# Editing a minibinder against a MarR family regulator

A tryptophan on one of the target's helices offers its broad ring to two helices of an 81-residue minibinder. The target is a MarR family DNA-binding transcriptional regulator from Pseudomonadota.

Target sequence: MTDQSTCTEDLNDLPEADERLARLVRLAARGFNRSLQMRLATQNVTFGQWIFFRILWQEDGLSQRELSDRAHLTEPTAHSALTKMEELGYIVRRNIEGNRRRQHAFLTERGWQLRGLLEPLAIEANEVAVEGLTKDEQINLKRSLAKMIRNLEQDEKDAVRRGIRVPPTKGMGV

Starting binder: MSPQELYERLSPEEKRELFAIIAEQDPVFRRNFPRFALRLAYDEGLSEEEAAAKMPEFQDRFLFLNVQKPYRAQLEAFLRR

Backbone model:
Amino acid sequence: MTDQSTCTEDLNDLPEADERLARLVRLAARGFNRSLQMRLATQNVTFGQWIFFRILWQEDGLSQRELSDRAHLTEPTAHSALTKMEELGYIVRRNIEGNRRRQHAFLTERGWQLRGLLEPLAIEANEVAVEGLTKDEQINLKRSLAKMIRNLEQDEKDAVRRGIRVPPTKGMGV
Amino acid sequence: MSPQELYERLSPEEKRELFAIIAEQDPVFRRNFPRFALRLAYDEGLSEEEAAAKMPEFQDRFLFLNVQKPYRAQLEAFLRR
């Protein structure tokens, strides 16, 4: 019959066939992060700073608590990172509402300008990672990952409803 | 030629039109401009009336900083007009 497809890579022949999906996801995430970190380093930007840039380019003027929540970092870790970014001239922190205890972080013009330099690096890292995947494969992968994310979010909600202690989010940054 | 260099060739009226087009099409751009303007007005100590008078300047600065990536296609389409 049509055995010419034997040149197509079969999952059963891959060393990854024995790995659980969670392990493969963690390995891929590590690879994405390293690929991006290598590229960001050429611009003297750390992965931690990239996390806050990405958030602020989408929604500027967030409070420190809002930033730590979205970055999945503790507030002290976020405070440290934001202080460094302010020292470097990437952001400013302002108490616009007059509440001294609630400061909001805003990108400086330098921080906005860096978007044009840094976002292409993230796109490039992603393109390297998906080389050899068709567009349909990429779409299907995104759908599968999104469903797994929702399932795991629901699992945590269910655990909370049952009174199971859920570990606090740690400074894993994504 | 870079998107910033192309943007610099636009007349003030063309820049205003481009800003309006992008703001209509992109909710992220629309959300962030008021926050950019608020911070600038705060830093300069502007009244509401003074900030309103400076709004065209703030729009120009914000658009200039952002024309590279998400808005290159809009800029190029605008230049073809």

Every structure and change in binding here is computed, and none is confirmed by measurement. Each mutant is made from and compared with the template, the best design so far. Edits are always in the binder.

## Arginine 61 to lysine

Problem. Arg61, on helix 4, forms a salt bridge with target Glu109. True or false: lysine here is predicted to outperform the template.

Solution. True, and this mutant becomes the template. Lys61 keeps the bridge, while binder Arg39 gains one to Glu109 and binder Phe36 loses contact with it. The shorter cation may fit better around this glutamate.

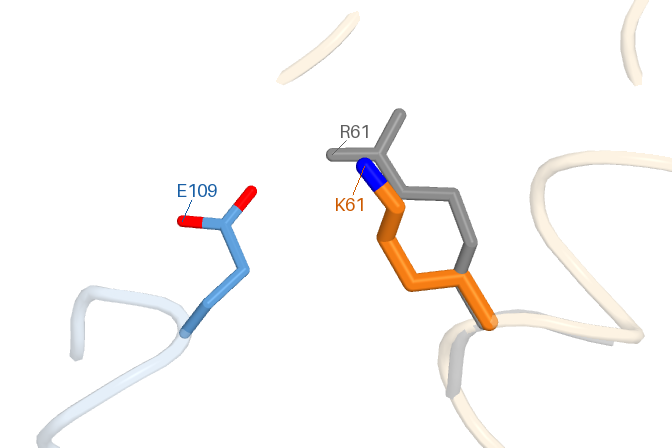
Arginine 61 to lysine beside Glu109, with the old side chain gray, the new orange and the target blue. Throughout, dashed lines are the polar contacts of just the one model drawn; some don't hold up in repeat predictions, and the text doesn't count them.

## Tyrosine 42 to tryptophan, aspartate 43 to proline

Problem. On helix 3, Tyr42 lies against target Arg94 and Ile96, and Asp43 pairs with Arg94. Do tryptophan and proline reduce the binder's modelled hold?

Solution. Yes, the predicted hold is greatly reduced, and no reliable pose emerges. Proline removes the charge and may distort the helix, but neither edit is tested alone.

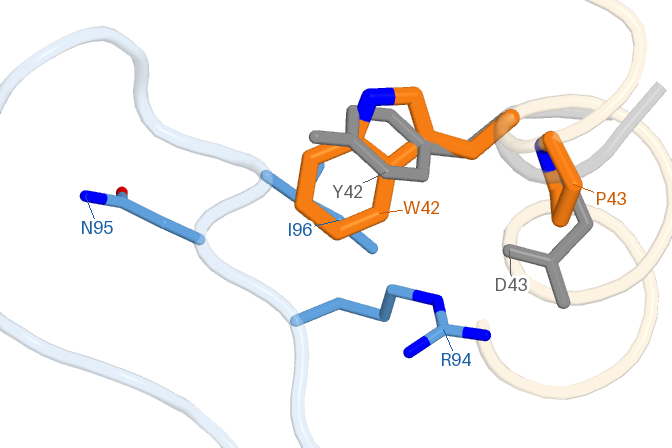
Tyrosine 42 to tryptophan and aspartate 43 to proline, laid onto the template's pose near target Arg94 and Ile96.

## Asparagine 32 to lysine

Problem. Asn32, on helix 3, hydrogen-bonds to the target backbone at Trp57, Gln58 and Asp60, and touches Trp112. Tell me if lysine compromises predicted binding.

Solution. It does, severely, leaving the binder's placement uncertain. A compact amide both donates and accepts hydrogen bonds, which probably suits this backbone better than a long side chain that only donates.

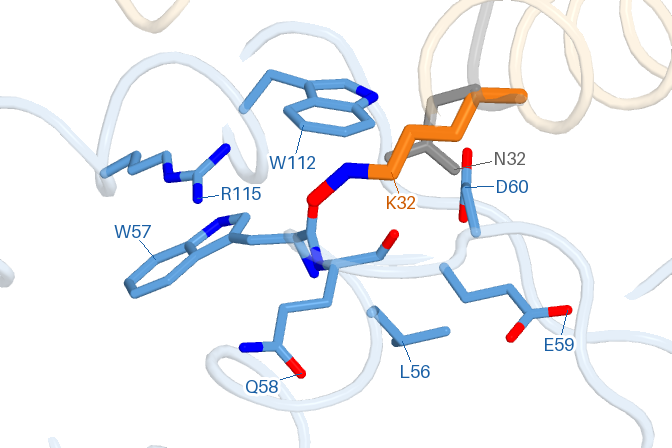
Asparagine 32 to lysine near target Trp57, Gln58, Asp60 and Trp112.

## Arginine 35 to phenylalanine

Problem. Arg35, on helix 3, makes a salt bridge to target Glu59 and a hydrogen bond to Asp60's backbone. True or false: phenylalanine would improve computed binding.

Solution. False, it is predicted to underperform badly, with no dependable pose. The likely reason is that a nonpolar ring supplies neither interaction with this acidic loop.

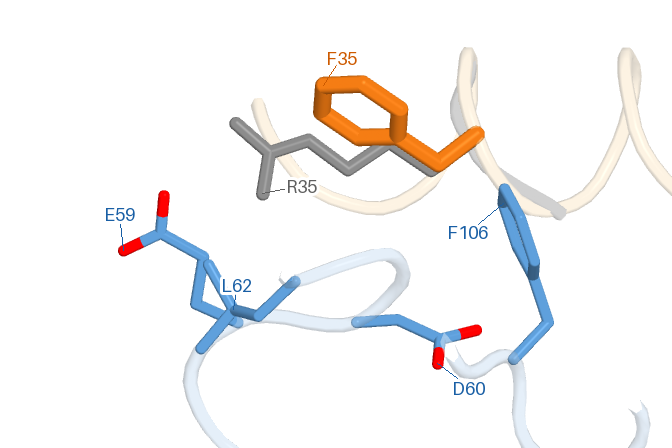
Arginine 35 to phenylalanine, laid onto the template's pose near target Glu59 and Asp60.

## Leucine 40 to phenylalanine

Problem. Leu40, on helix 3, only grazes target Glu109. Does phenylalanine loosen the predicted hold?

Solution. Yes, the modelled hold is reduced. Phe40 presses against Glu109, and binder Arg39 loses its bridge to that residue. The ring may crowd a carboxylate better served by polar neighbours.

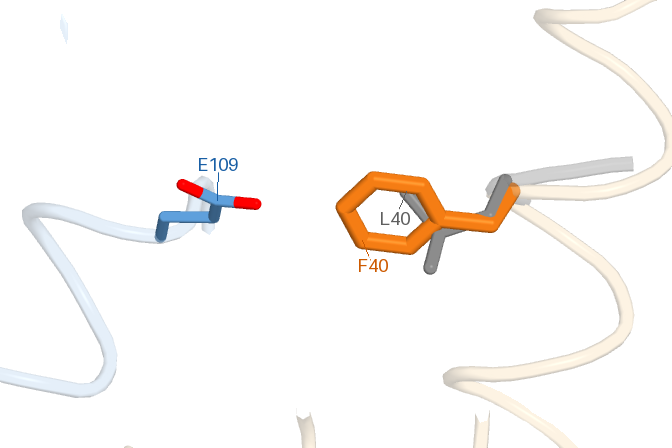
Leucine 40 to phenylalanine beside target Glu109.

## Arginine 31 to glutamine

Problem. Arg31, on helix 3, hydrogen-bonds to target Gln58's backbone and pairs with Glu59. Tell me if glutamine compromises modelled binding.

Solution. Yes, predicted binding falls sharply, and no convincing arrangement appears. Shorter and uncharged, glutamine probably serves the acidic loop poorly.

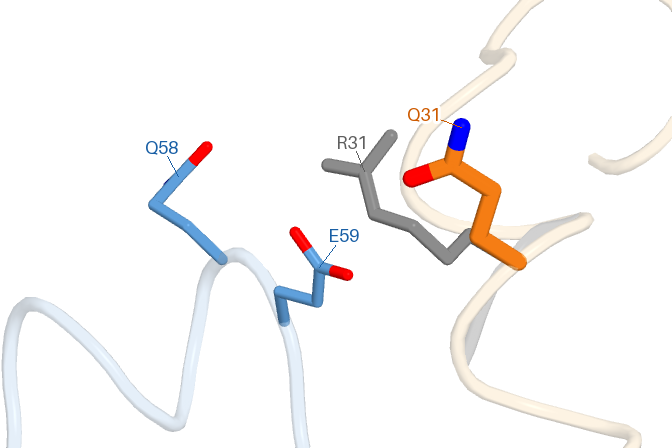
Arginine 31 to glutamine, laid onto the template's pose near target Gln58 and Glu59.

## Lysine 61 to leucine, leucine 65 to histidine

Problem. On helix 4, Lys61 bridges to target Glu109, and Leu65 rests against Glu109, Trp112 and Gln113. True or false: Leu61 with His65 is expected to beat the template.

Solution. False, the prediction is far worse and the pose unresolved. Losing the salt bridge, making a nonpolar contact polar, or both could be responsible.

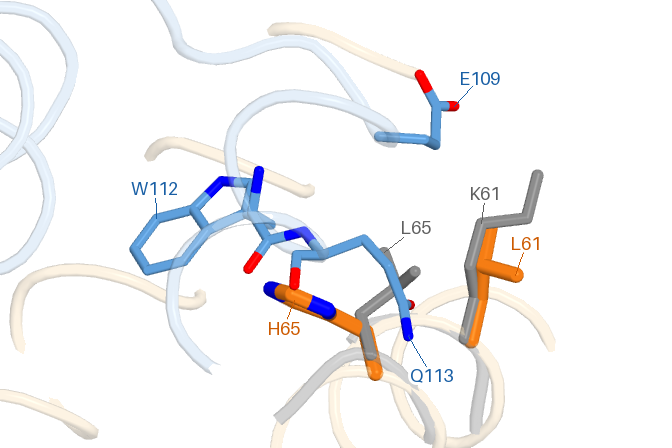
Lysine 61 to leucine and leucine 65 to histidine, laid onto the template's pose near target Glu109, Trp112 and Gln113.

## Aspartate 43 to serine, lysine 61 to glutamate

Problem. Asp43 and Lys61 pair with target Arg94 and Glu109, respectively. May I ask whether serine and glutamate reduce the computed hold?

Solution. They do, greatly, and the binder cannot be placed reliably. One edit removes a charge pair and the other may repel Glu109; their shares are unknown.

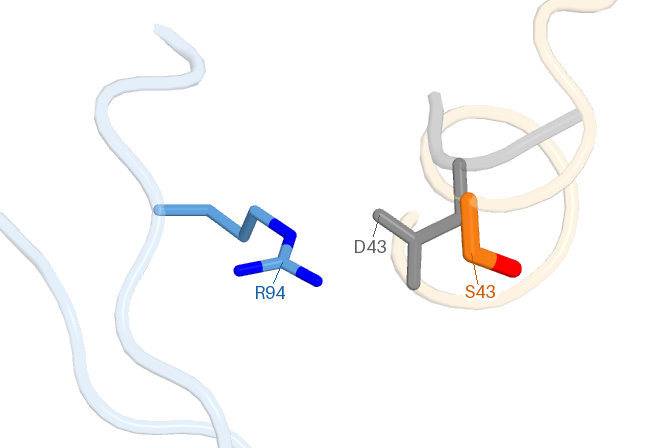
Aspartate 43 to serine, laid onto the template's pose near target Arg94.

## Glutamine 25 to glutamate, asparagine 66 to glutamine

Problem. Gln25, on helix 2, has no lasting target contact, while Asn66, on helix 4, brushes target Trp112 and Arg115. Tell me if Glu25 with Gln66 compromises predicted binding.

Solution. It doesn't; predicted binding strengthens, and both edits enter the template. Gln66 settles against Trp112, while Glu25 still lacks a steady partner. Glutamine's extra reach may help, though neither edit is isolated.

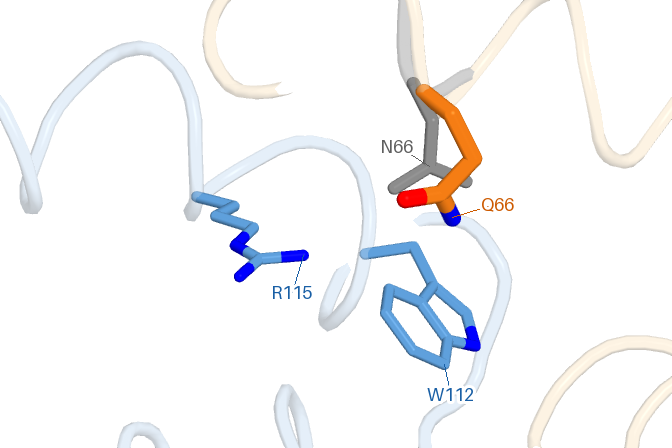
Asparagine 66 to glutamine near target Trp112 and Arg115.

## Arginine 39 to lysine

Problem. Arg39, on helix 3, lies across target Val92 and Phe106 and hydrogen-bonds to Leu107's backbone. True or false: lysine would bind better in the model.

Solution. False, it is predicted to bind far worse. Lys39 keeps the packing but loses the hydrogen bond, suggesting that this strand needs arginine's reach and geometry beyond mere charge.

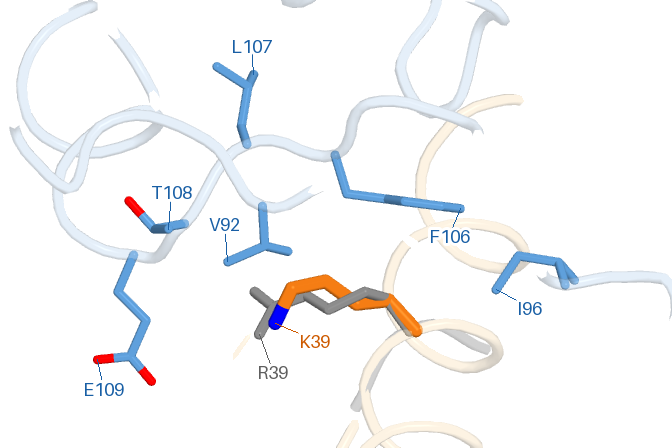
Arginine 39 to lysine near target Val92, Phe106 and Leu107.

## Lysine 69 to tyrosine

Problem. Lys69, in a loop, skims target Gly116, Glu119 and Pro120. Does tyrosine reduce the expected hold?

Solution. No, the predicted hold becomes firmer, and the edit joins the template. Tyr69 lies against target Arg115, Glu119 and Ile123. Its ring probably covers this helix better than flexible lysine does.

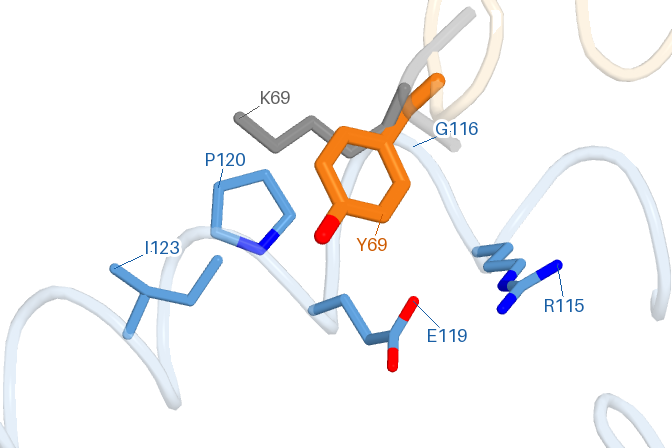
Lysine 69 to tyrosine near target Arg115, Glu119 and Ile123.

## Asparagine 32 to leucine, phenylalanine 36 to arginine

Problem. On helix 3, Asn32 bonds to the target backbone at Trp57, Gln58 and Asp60; both it and binder Phe36 touch target Trp112. Tell me if Leu32 with Arg36 compromises computed binding.

Solution. Yes, heavily, and no trustworthy pose remains. Leucine's side chain cannot make those hydrogen bonds, and arginine gives up an aromatic contact. Either loss could matter.

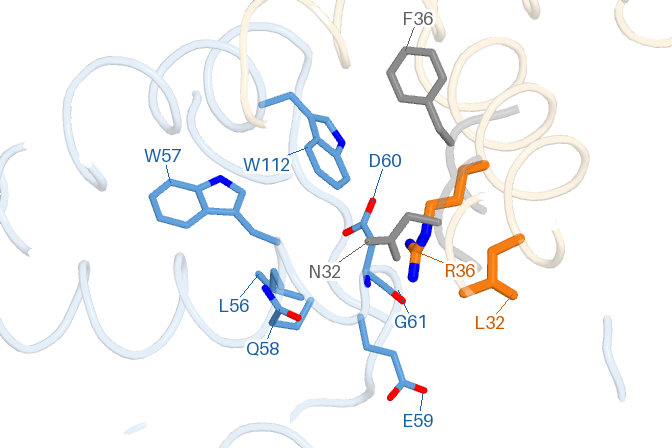
Asparagine 32 to leucine and phenylalanine 36 to arginine, laid onto the template's pose near target Trp57, Asp60 and Trp112.

## Tyrosine 42 to arginine

Problem. Tyr42 leans on target Arg94 and Ile96. True or false: arginine is predicted to outperform it.

Solution. False, it falls far short, without a clear pose. Arginine removes the ring and may repel Arg94. Together with the earlier tryptophan mutant, confounded by proline, this tentatively favors tyrosine.

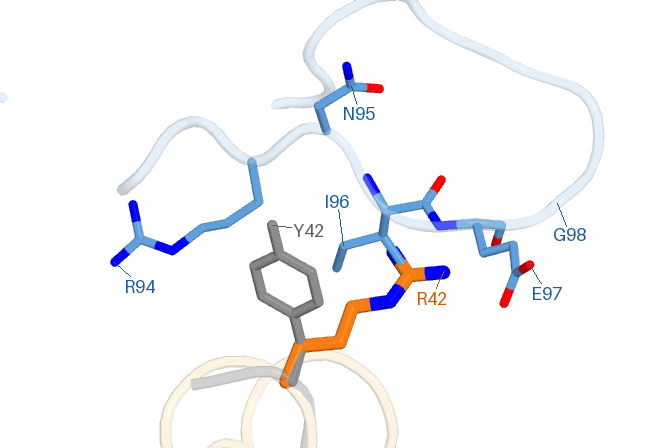
Tyrosine 42 to arginine, laid onto the template's pose near target Arg94 and Ile96.

## Arginine 39 to serine, aspartate 43 to glutamine

Problem. Arg39 touches target Val92, Ile96 and Phe106 and bonds to Leu107's backbone; binder Asp43 pairs with target Arg94. Do serine and glutamine weaken the modelled hold?

Solution. Yes, the predicted hold is much weaker. Ser39 retains only Phe106, and Gln43 loses the bridge, merely grazing target Val92 and Thr108. Binder Leu38 and Tyr42 leave Ile96, while binder Arg35 shifts its packing from target Glu59 to Asp60 and Phe106. Together, the edits seem to unseat helix 3.

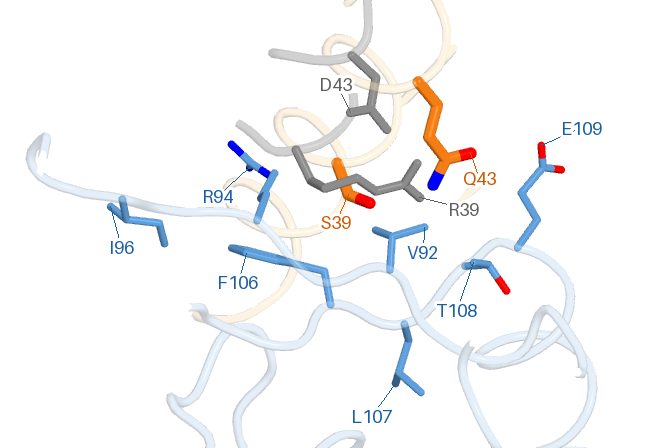
Arginine 39 to serine and aspartate 43 to glutamine near target Val92, Arg94, Phe106 and Leu107.

## Valine 28 to threonine

Problem. Val28, on helix 3, sits against target Gln58. Tell me if threonine compromises predicted binding.

Solution. No, predicted binding is about the same, and the template keeps valine. Thr28 preserves the contact and adds a hydrogen bond to Gln58, which may only repay the cost of shedding water.

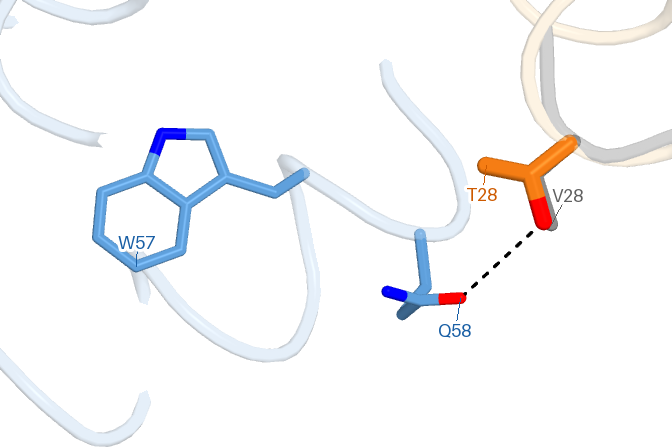
Valine 28 to threonine near target Trp57 and Gln58.

## What the target wants

The best design carries glutamine 25 to glutamate, arginine 61 to lysine, asparagine 66 to glutamine and lysine 69 to tyrosine. Its interface is modelled with confidence, and it is predicted to bind far better than the start.

Final binder: MSPQELYERLSPEEKRELFAIIAEEDPVFRRNFPRFALRLAYDEGLSEEEAAAKMPEFQDKFLFLQVQYPYRAQLEAFLRR

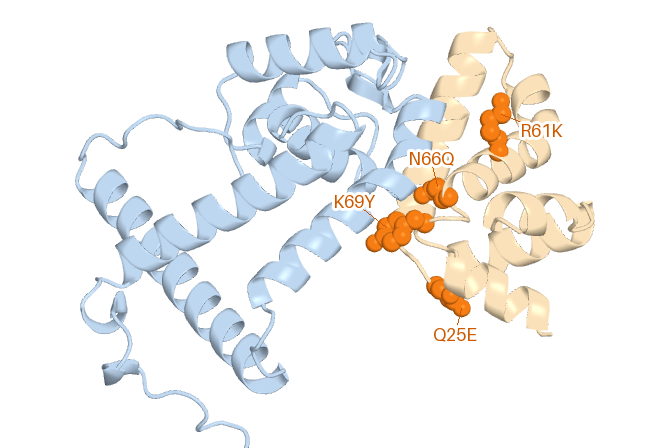
The final complex, with the target pale blue, the binder pale orange and side chains that differ from the start as orange spheres.

On binder helix 3, the predictions favor precise polar contacts. Arg31, Asn32 and Arg35 engage the target's backbone and charge from Trp57 to Asp60. Binder Arg39 reaches target Leu107's backbone, while binder Tyr42 and Asp43 offer a ring and an acid to target Arg94.

Elsewhere they favor lysine at binder position 61 opposite target Glu109, packing around target Trp112 from binder Phe36, Phe62, Leu65 and Gln66, and tyrosine at 69. Support for the Trp112 group rests on contacts and paired edits only.

The predictions argue against replacing backbone-bonding side chains, even conservatively, and against a bulky ring at 40. Less directly, they discourage proline within helix 3, broken salt bridges, and like charges facing target Arg94 or Glu109.